# A nanobody against a Sphingobacterium carboxypeptidase regulatory-like domain

The target is a carboxypeptidase regulatory-like domain-containing protein from Sphingobacterium.

Target sequence: MKKLVTLITFCLMYLFSFAQGNVEVKGKVTDENGQAIAKAEVVINNTTHTLTTNEKGEFSINLPEGKYVIKVSKLAYGTKRVVLEVVSDTQVDVSLEKIKRSKTSRA

Starting nanobody, numbered sequentially: QVQLVETGGGLVQPGGSLRLSCTASGFTFSKKDMTWYRQAPGKQRELVAVIDPDGSYTNYTDSVRGRFTISRDNTKNMVYLQMNSLKPEDTAVYYCNVFDSNSWGQGTQVTVSS

All structures and outcomes described here are computed predictions, and none has been checked by experiment.

## Step 1: D to N at position 33, Y to N at position 57

Both binder residues engage target R81. D33, in CDR1, forms a salt bridge with it, while Y57, in CDR2, lies against it and hydrogen-bonds to its backbone.

The variant is predicted to bind far worse than the starting design, which remains the incumbent. No reliable pose emerges. Asparagine has neither the charge of aspartate nor the broad ring of tyrosine, so a weakened hold on R81 is a likely cause.

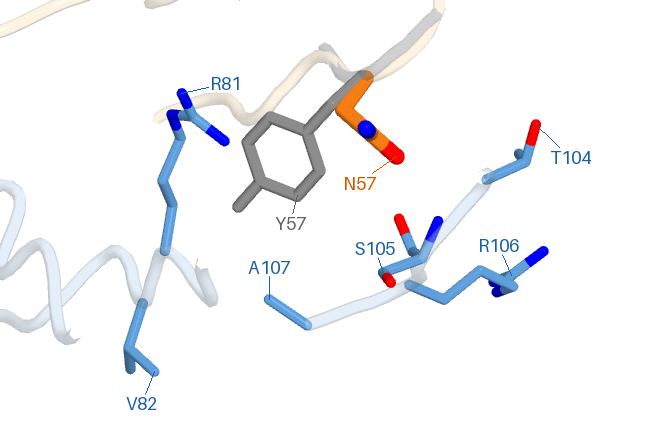
Y to N at position 57 is overlaid on the earlier pose near target R81 and V82, with the old side chain gray, the new one orange and target residues blue. The close-ups each come from a single predicted structure, whose polar contacts are dashed; only those that persist from model to model count as bonds in the text.

## Step 2: V to I at position 50, F to I at position 99

Binder V50 touches target V69. F99, in CDR3, covers target V43, I44, N45, V69 and K71, and shares a backbone hydrogen bond with target N46.

The modelled interface deteriorates sharply, and the incumbent stays. The variant cannot be placed with confidence. Isoleucine may cover the patch less well than a flat ring at 99, or crowd the space at 50.

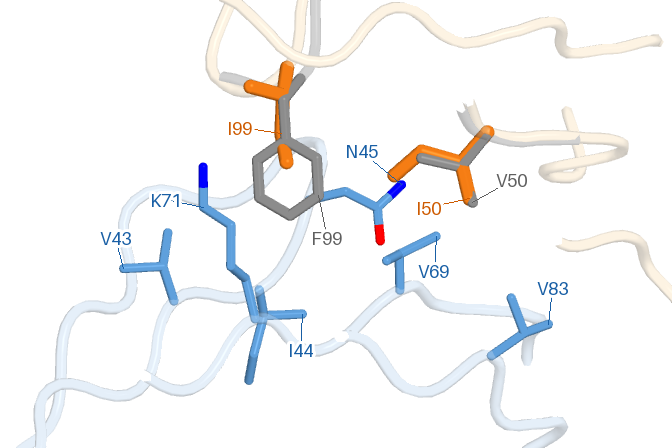
V to I at position 50 and F to I at position 99 appear on the earlier pose near target V43, V69 and K71.

## Step 3: T to R at position 58, S to R at position 101

Binder T58, in CDR2, makes no lasting contact with the target, and S101, in CDR3, only grazes target N46.

Predicted binding is improved, and both arginines enter the incumbent. R58 still has no steady partner, R101 only brushes N46, and binder L47 loses its contact with target V83. These contacts do not explain the gain.

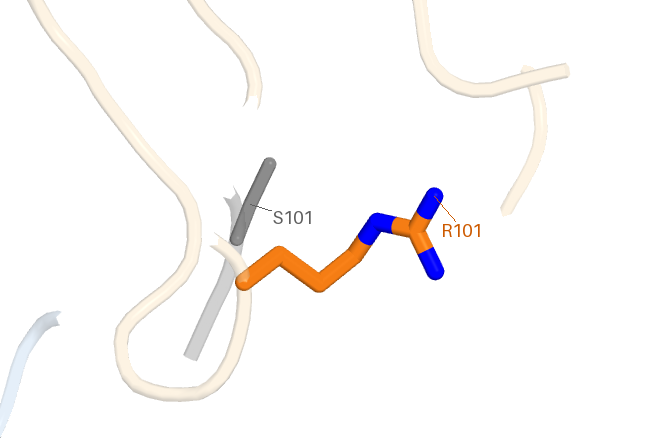
S to R at position 101 is shown, with no target residue near enough to be drawn.

## Step 4: D to Y at position 52, Y to Q at position 57, N to I at position 59

All three sites lie in CDR2. D52 is at the edge of contact with target R81, Y57 holds that arginine and its backbone, and N59 rests on target V83.

The combination is predicted to stabilize the complex and becomes the incumbent. Y52 now lies against R81 and I59 against target V69, while Q57 has no steady contact. In the framework, Y37 gains contact with target N46, E46 loses its salt bridge to target K67, and L47 leaves V69. The new packing may outweigh these losses, though no single substitution can be credited.

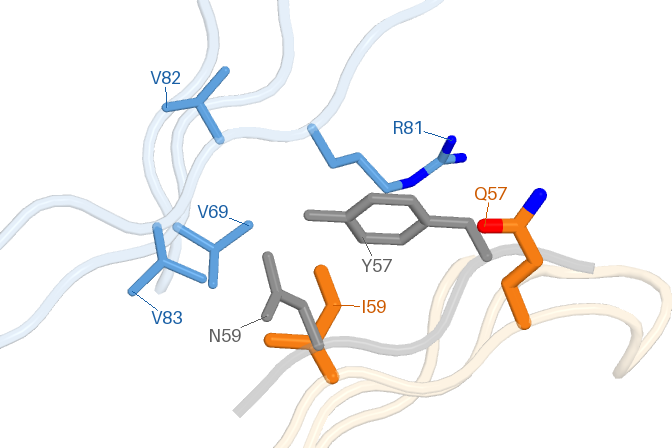
N to I at position 59 and Y to Q at position 57 are shown with target V69, R81 and V83.

## Step 5: Y to D at position 52, I to G at position 59

This step replaces the binder side chains that have just settled against target R81 and V69.

The modelled interface improves, and both substitutions are carried forward. The restored D52 now forms a salt bridge with R81, while G59 scarcely reaches target V83. Binder E46 recovers its bridge to target K67, and binder Y37 hydrogen-bonds to target N46. Removing the side chain at 59 may let the nanobody sit where its charges pair more effectively.

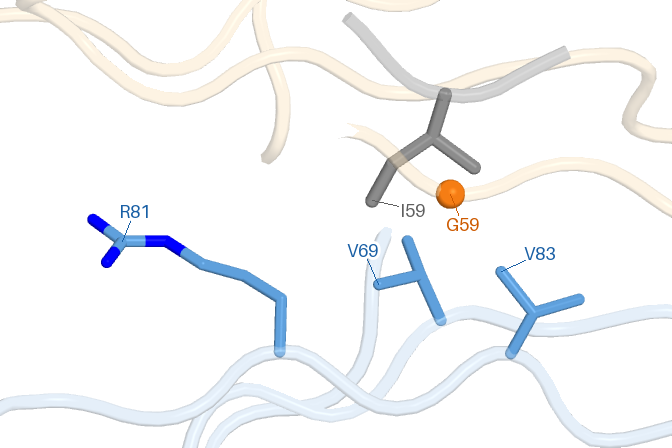
I to G at position 59 is shown beside target V69, R81 and V83.

## Step 6: D to Y at position 33, Q to Y at position 57, F to L at position 99

In the incumbent, D33 forms salt bridges with target K71 and R81. Binder Q57 now lies against R81 and hydrogen-bonds to the target backbone at T79 and R81, and F99 covers the patch around target V43.

These substitutions are predicted to be strongly deleterious and are dropped. No dependable pose is found. Loss of the charge at 33 or the ring at 99 seems the likelier cause, since earlier designs accommodate Y57.

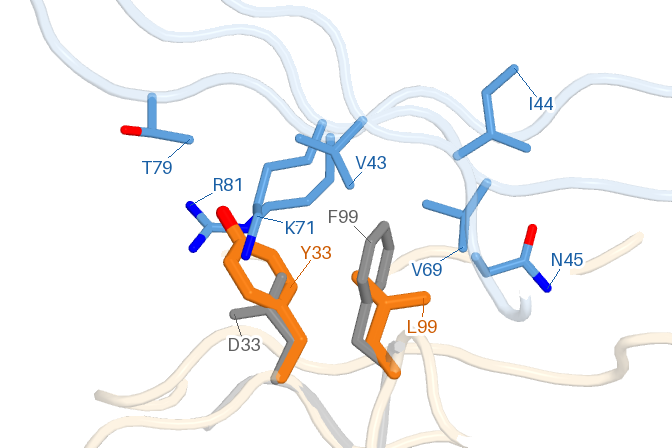
F to L at position 99 and D to Y at position 33 are laid on the earlier pose near target V43, K71 and R81.

## Step 7: D to R at position 33, V to P at position 98

Binder D33 pairs with target K71 and R81, whereas V98, in CDR3, only skims target N46.

Predicted binding is greatly reduced, so the incumbent stands. The variant's placement is uncertain. Arginine would bring positive charge to an already positive site, and proline could distort the backbone beside binder F99.

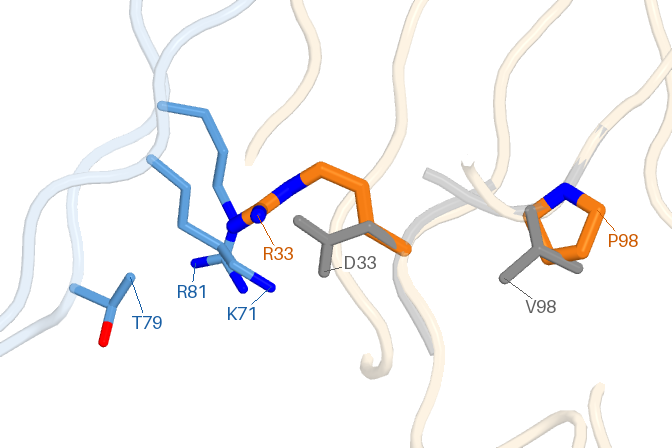
D to R at position 33 and V to P at position 98 appear on the earlier pose with target K71, T79 and R81.

## Step 8: D to S at position 54, N to G at position 102

Binder D54, in CDR2, has no steady partner. N102, in CDR3, rests against target N46.

The pair is predicted to be roughly neutral and is not kept. S54 remains free, and G102 hardly touches N46. Binder Y37 loses its hydrogen bond to N46, W104 its contact with that residue, and D52 its salt bridge to target R81. Those interactions appear dispensable here, or their loss is offset in a way the contacts do not reveal.

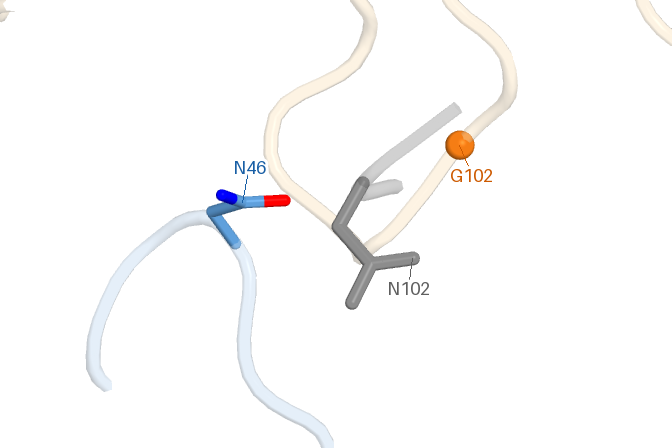
N to G at position 102 is shown beside target N46.

## Step 9: P to V at position 53, Q to E at position 57, F to Y at position 99

Binder P53, in CDR2, grazes target R81, and Q57 bonds to the target backbone nearby. F99 occupies its patch around target V43 and V69.

The variant is predicted to bind much worse and is set aside. Without a trustworthy pose, the cause stays open. The added hydroxyl at 99 may fit poorly against the valines, or the other substitutions may disturb CDR2.

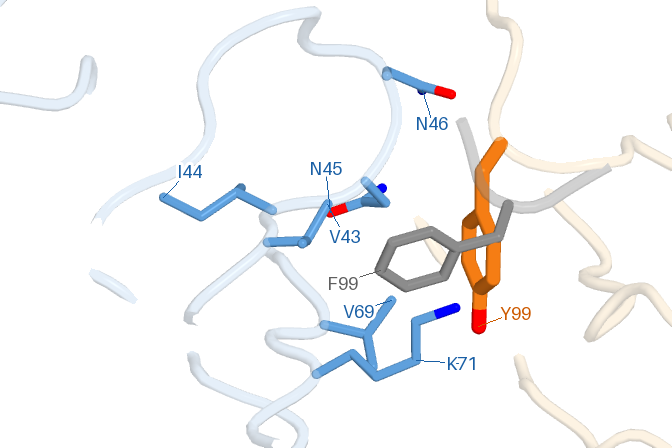
F to Y at position 99 is overlaid on the earlier pose among target V43, N45, V69 and K71.

## Step 10: P to L at position 53, F to L at position 99

Leucine replaces both the binder proline on the fringe of target R81 and the ring that spans target V43 to N45, V69 and K71.

This is predicted to destabilize the complex severely, and the incumbent is retained. No convincing pose results. Hydrophobic character alone may be insufficient at 99, although losing the proline could also loosen CDR2.

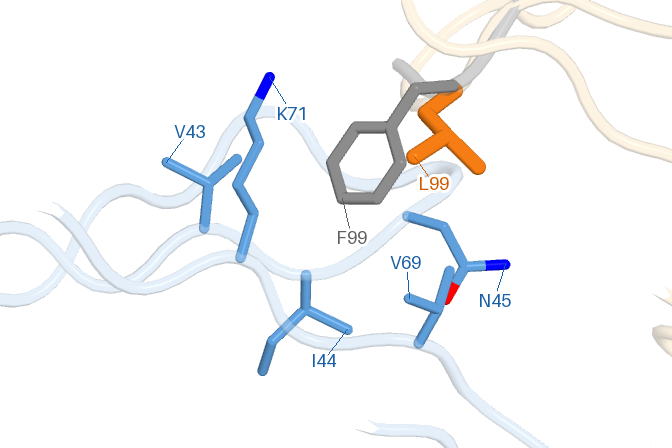
F to L at position 99 appears on the earlier pose with target V43, I44, N45, V69 and K71.

## Step 11: Q to Y at position 57, N to G at position 102

Binder Q57 hydrogen-bonds to the backbone of target T79 and R81, and N102 contacts target N46.

The substitutions are predicted to be beneficial, giving a new incumbent. Y57 keeps the packing and backbone bond at R81 but not the bond to T79, and G102 has no steady contact. Binder S63 gains a hydrogen bond to target K67, while Y37 loses its bond to target N46 and D62 its bond and packing with target E85.

Because G102 is part of a neutral pair in step 8, tyrosine is the likelier contributor, perhaps by offering arginine a broader surface. Neither substitution is tested alone.

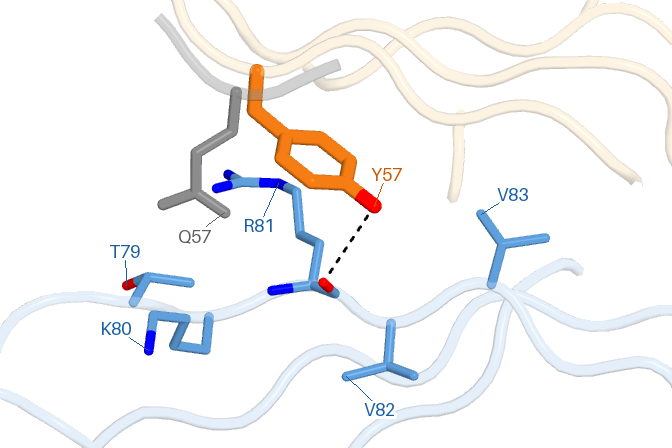
Q to Y at position 57 is shown along target T79 to V83.

## Step 12: D to N at position 100, R to S at position 101

In the incumbent's CDR3, D100 makes only glancing contact with target N46, while R101 now lies against it.

The modelled interface deteriorates greatly, and neither substitution is kept. N100 hydrogen-bonds to the backbone of target N46 and T47, but S101 has no lasting contact and binder S63 loses its bond to target K67. The new hydrogen bonds apparently fail to make up for what the charged pair provides.

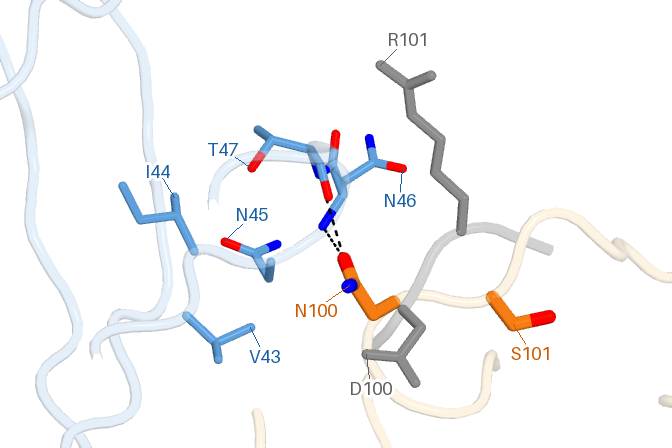
D to N at position 100 and R to S at position 101 are shown along target V43 to T47.

## Step 13: G to N at position 59, R to S at position 101

Both binder positions return to their starting residues. G59 scarcely meets target V83, and R101 rests on target N46.

Predicted binding is sharply reduced, leaving the incumbent in place. N59 contacts V83, but S101 only brushes N46. Binder D52 loses its packing and salt bridge with target R81, and E46 its packing with target K67. The shared loss of R101 in this step and step 12 suggests that the arginine matters, though a side chain at 59 may also shift the fit.

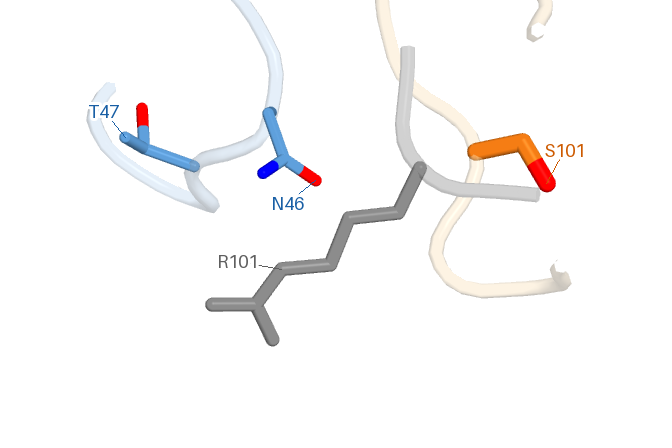
R to S at position 101 is shown with target N46 and T47.

## Step 14: D to N at position 52, D to Y at position 100

Binder D52 forms a salt bridge with target R81, and D100 lies at the margin of target N46.

The variant is predicted to bind far worse and is discarded. N52 barely reaches R81, and Y100 finds no steady partner. Binder D33 also loses its bridge to target K71, and Y57 its bond to the R81 backbone. Lost charge at 52 may contribute, but step 4 tolerates that loss, so D100 may have a role of its own, perhaps in shaping CDR3.

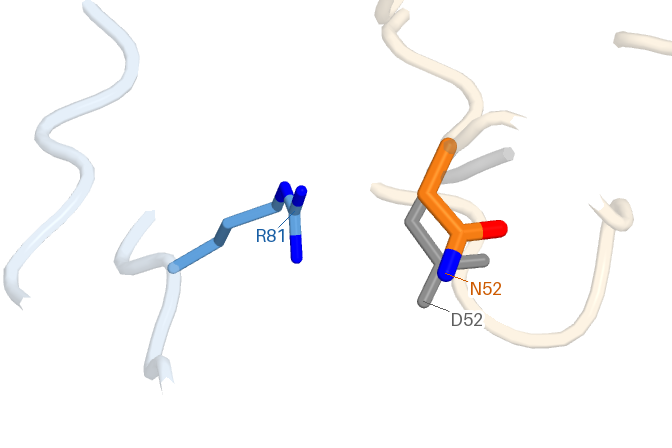
D to N at position 52 is shown beside target R81.

## Step 15: D to E at position 33, V to I at position 50

Binder D33 bridges target K71 and R81, and V50 touches target V69. Each substitution adds one carbon and preserves the side chain's character.

Together they are predicted to be highly deleterious, and the incumbent holds. No reliable pose is obtained. Since charge is conserved, the result suggests a tight limit on size at one or both sites.

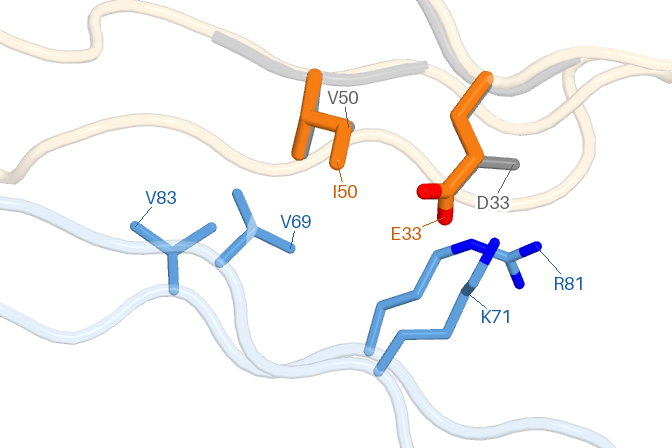
D to E at position 33 and V to I at position 50 appear on the earlier pose near target V69, K71 and R81.

## Step 16: D to E at position 33, V to M at position 50, F to T at position 99

These binder residues meet adjoining parts of the target: D33 at K71 and R81, V50 at V69, and F99 from V43 across to K71.

The set is predicted to destabilize the complex greatly and is not adopted. Its binding mode is unresolved. Threonine probably leaves much of the ring's patch uncovered, while the longer side chains at 33 and 50 may crowd their partners.

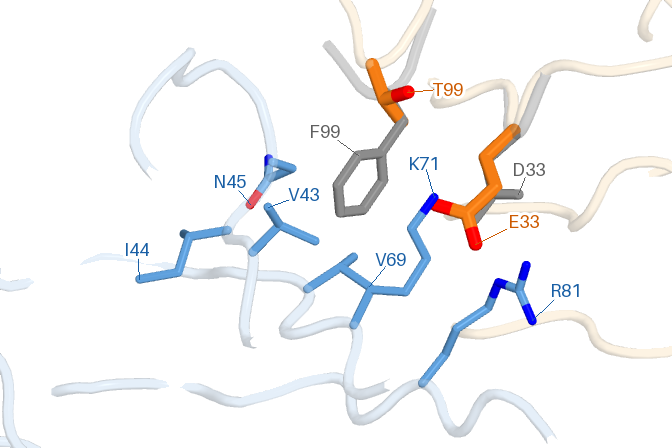
F to T at position 99 and D to E at position 33 are laid on the earlier pose near target V43, V69, K71 and R81.

## Step 17: D to M at position 33, V to M at position 50

Methionine replaces both the binder's carboxylate at target K71 and R81 and its compact contact with target V69.

Predicted binding is much reduced, and the incumbent is unchanged. The variant has no well-defined pose. Methionine cannot form salt bridges at 33 and may be too long at 50.

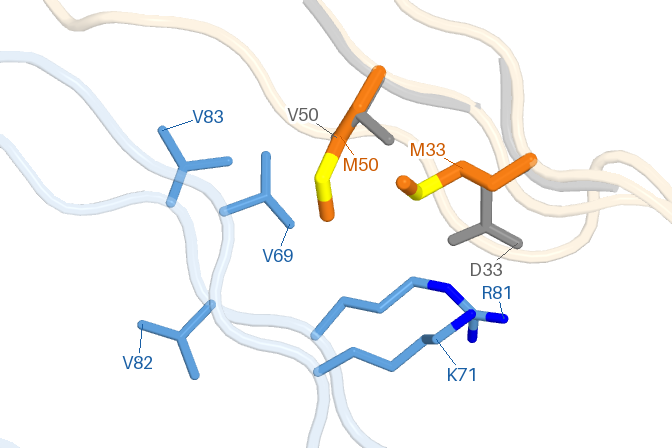
D to M at position 33 and V to M at position 50 appear on the earlier pose with target V69, K71 and R81.

## The resulting design

The best design is the incumbent from step 11, which is predicted to bind far better than the start and has a confidently modelled interface. Its net substitutions are T to R at position 58, N to G at position 59, S to R at position 101 and N to G at position 102.

Final sequence: QVQLVETGGGLVQPGGSLRLSCTASGFTFSKKDMTWYRQAPGKQRELVAVIDPDGSYRGYTDSVRGRFTISRDNTKNMVYLQMNSLKPEDTAVYYCNVFDRGSWGQGTQVTVSS

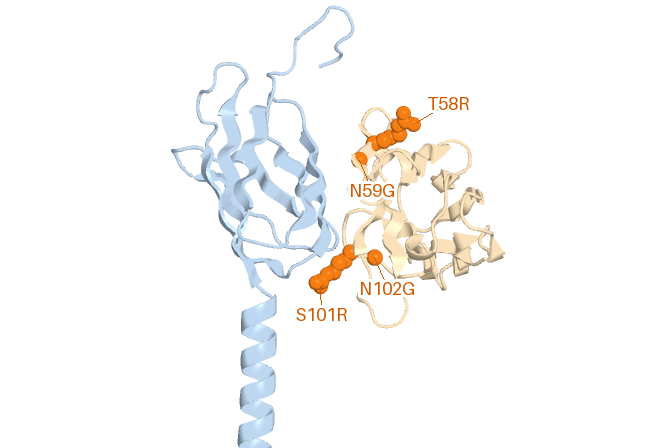
The whole final complex shows the target in pale blue and the binder in pale orange, with side chains that differ from the start as orange spheres.

## What the predictions favor

The predictions favor short acidic side chains facing the basic residues on the target's strands. Binder D33 pairs with K71 and R81, and D52 with R81, while Y57 lies along that arginine and bonds to its backbone. Beside this charged site, they favor compact V50 against target V69 and aromatic F99 over target V43 to N45, V69 and K71.

The binder's framework also carries part of the interface, although it is never varied. E46, L47, T61 and S63 surround target K67, and Y37 hydrogen-bonds to target N45. At the margins, the favored design has glycine at 59, aspartate at 100, and arginine at 101 against target N46. R58 and G102 accompany gains without a clear role in contact.

The changes to avoid are those at binder positions 33, 50 and 99, since every variant that alters any of them is predicted to bind far worse, even when the substitution is conservative. Replacing D100 or R101 also accompanies large predicted losses. Because all substitutions come in combinations, these preferences remain inferences, but they favor preserving the charge and shape of the central contacts while varying the residues around them.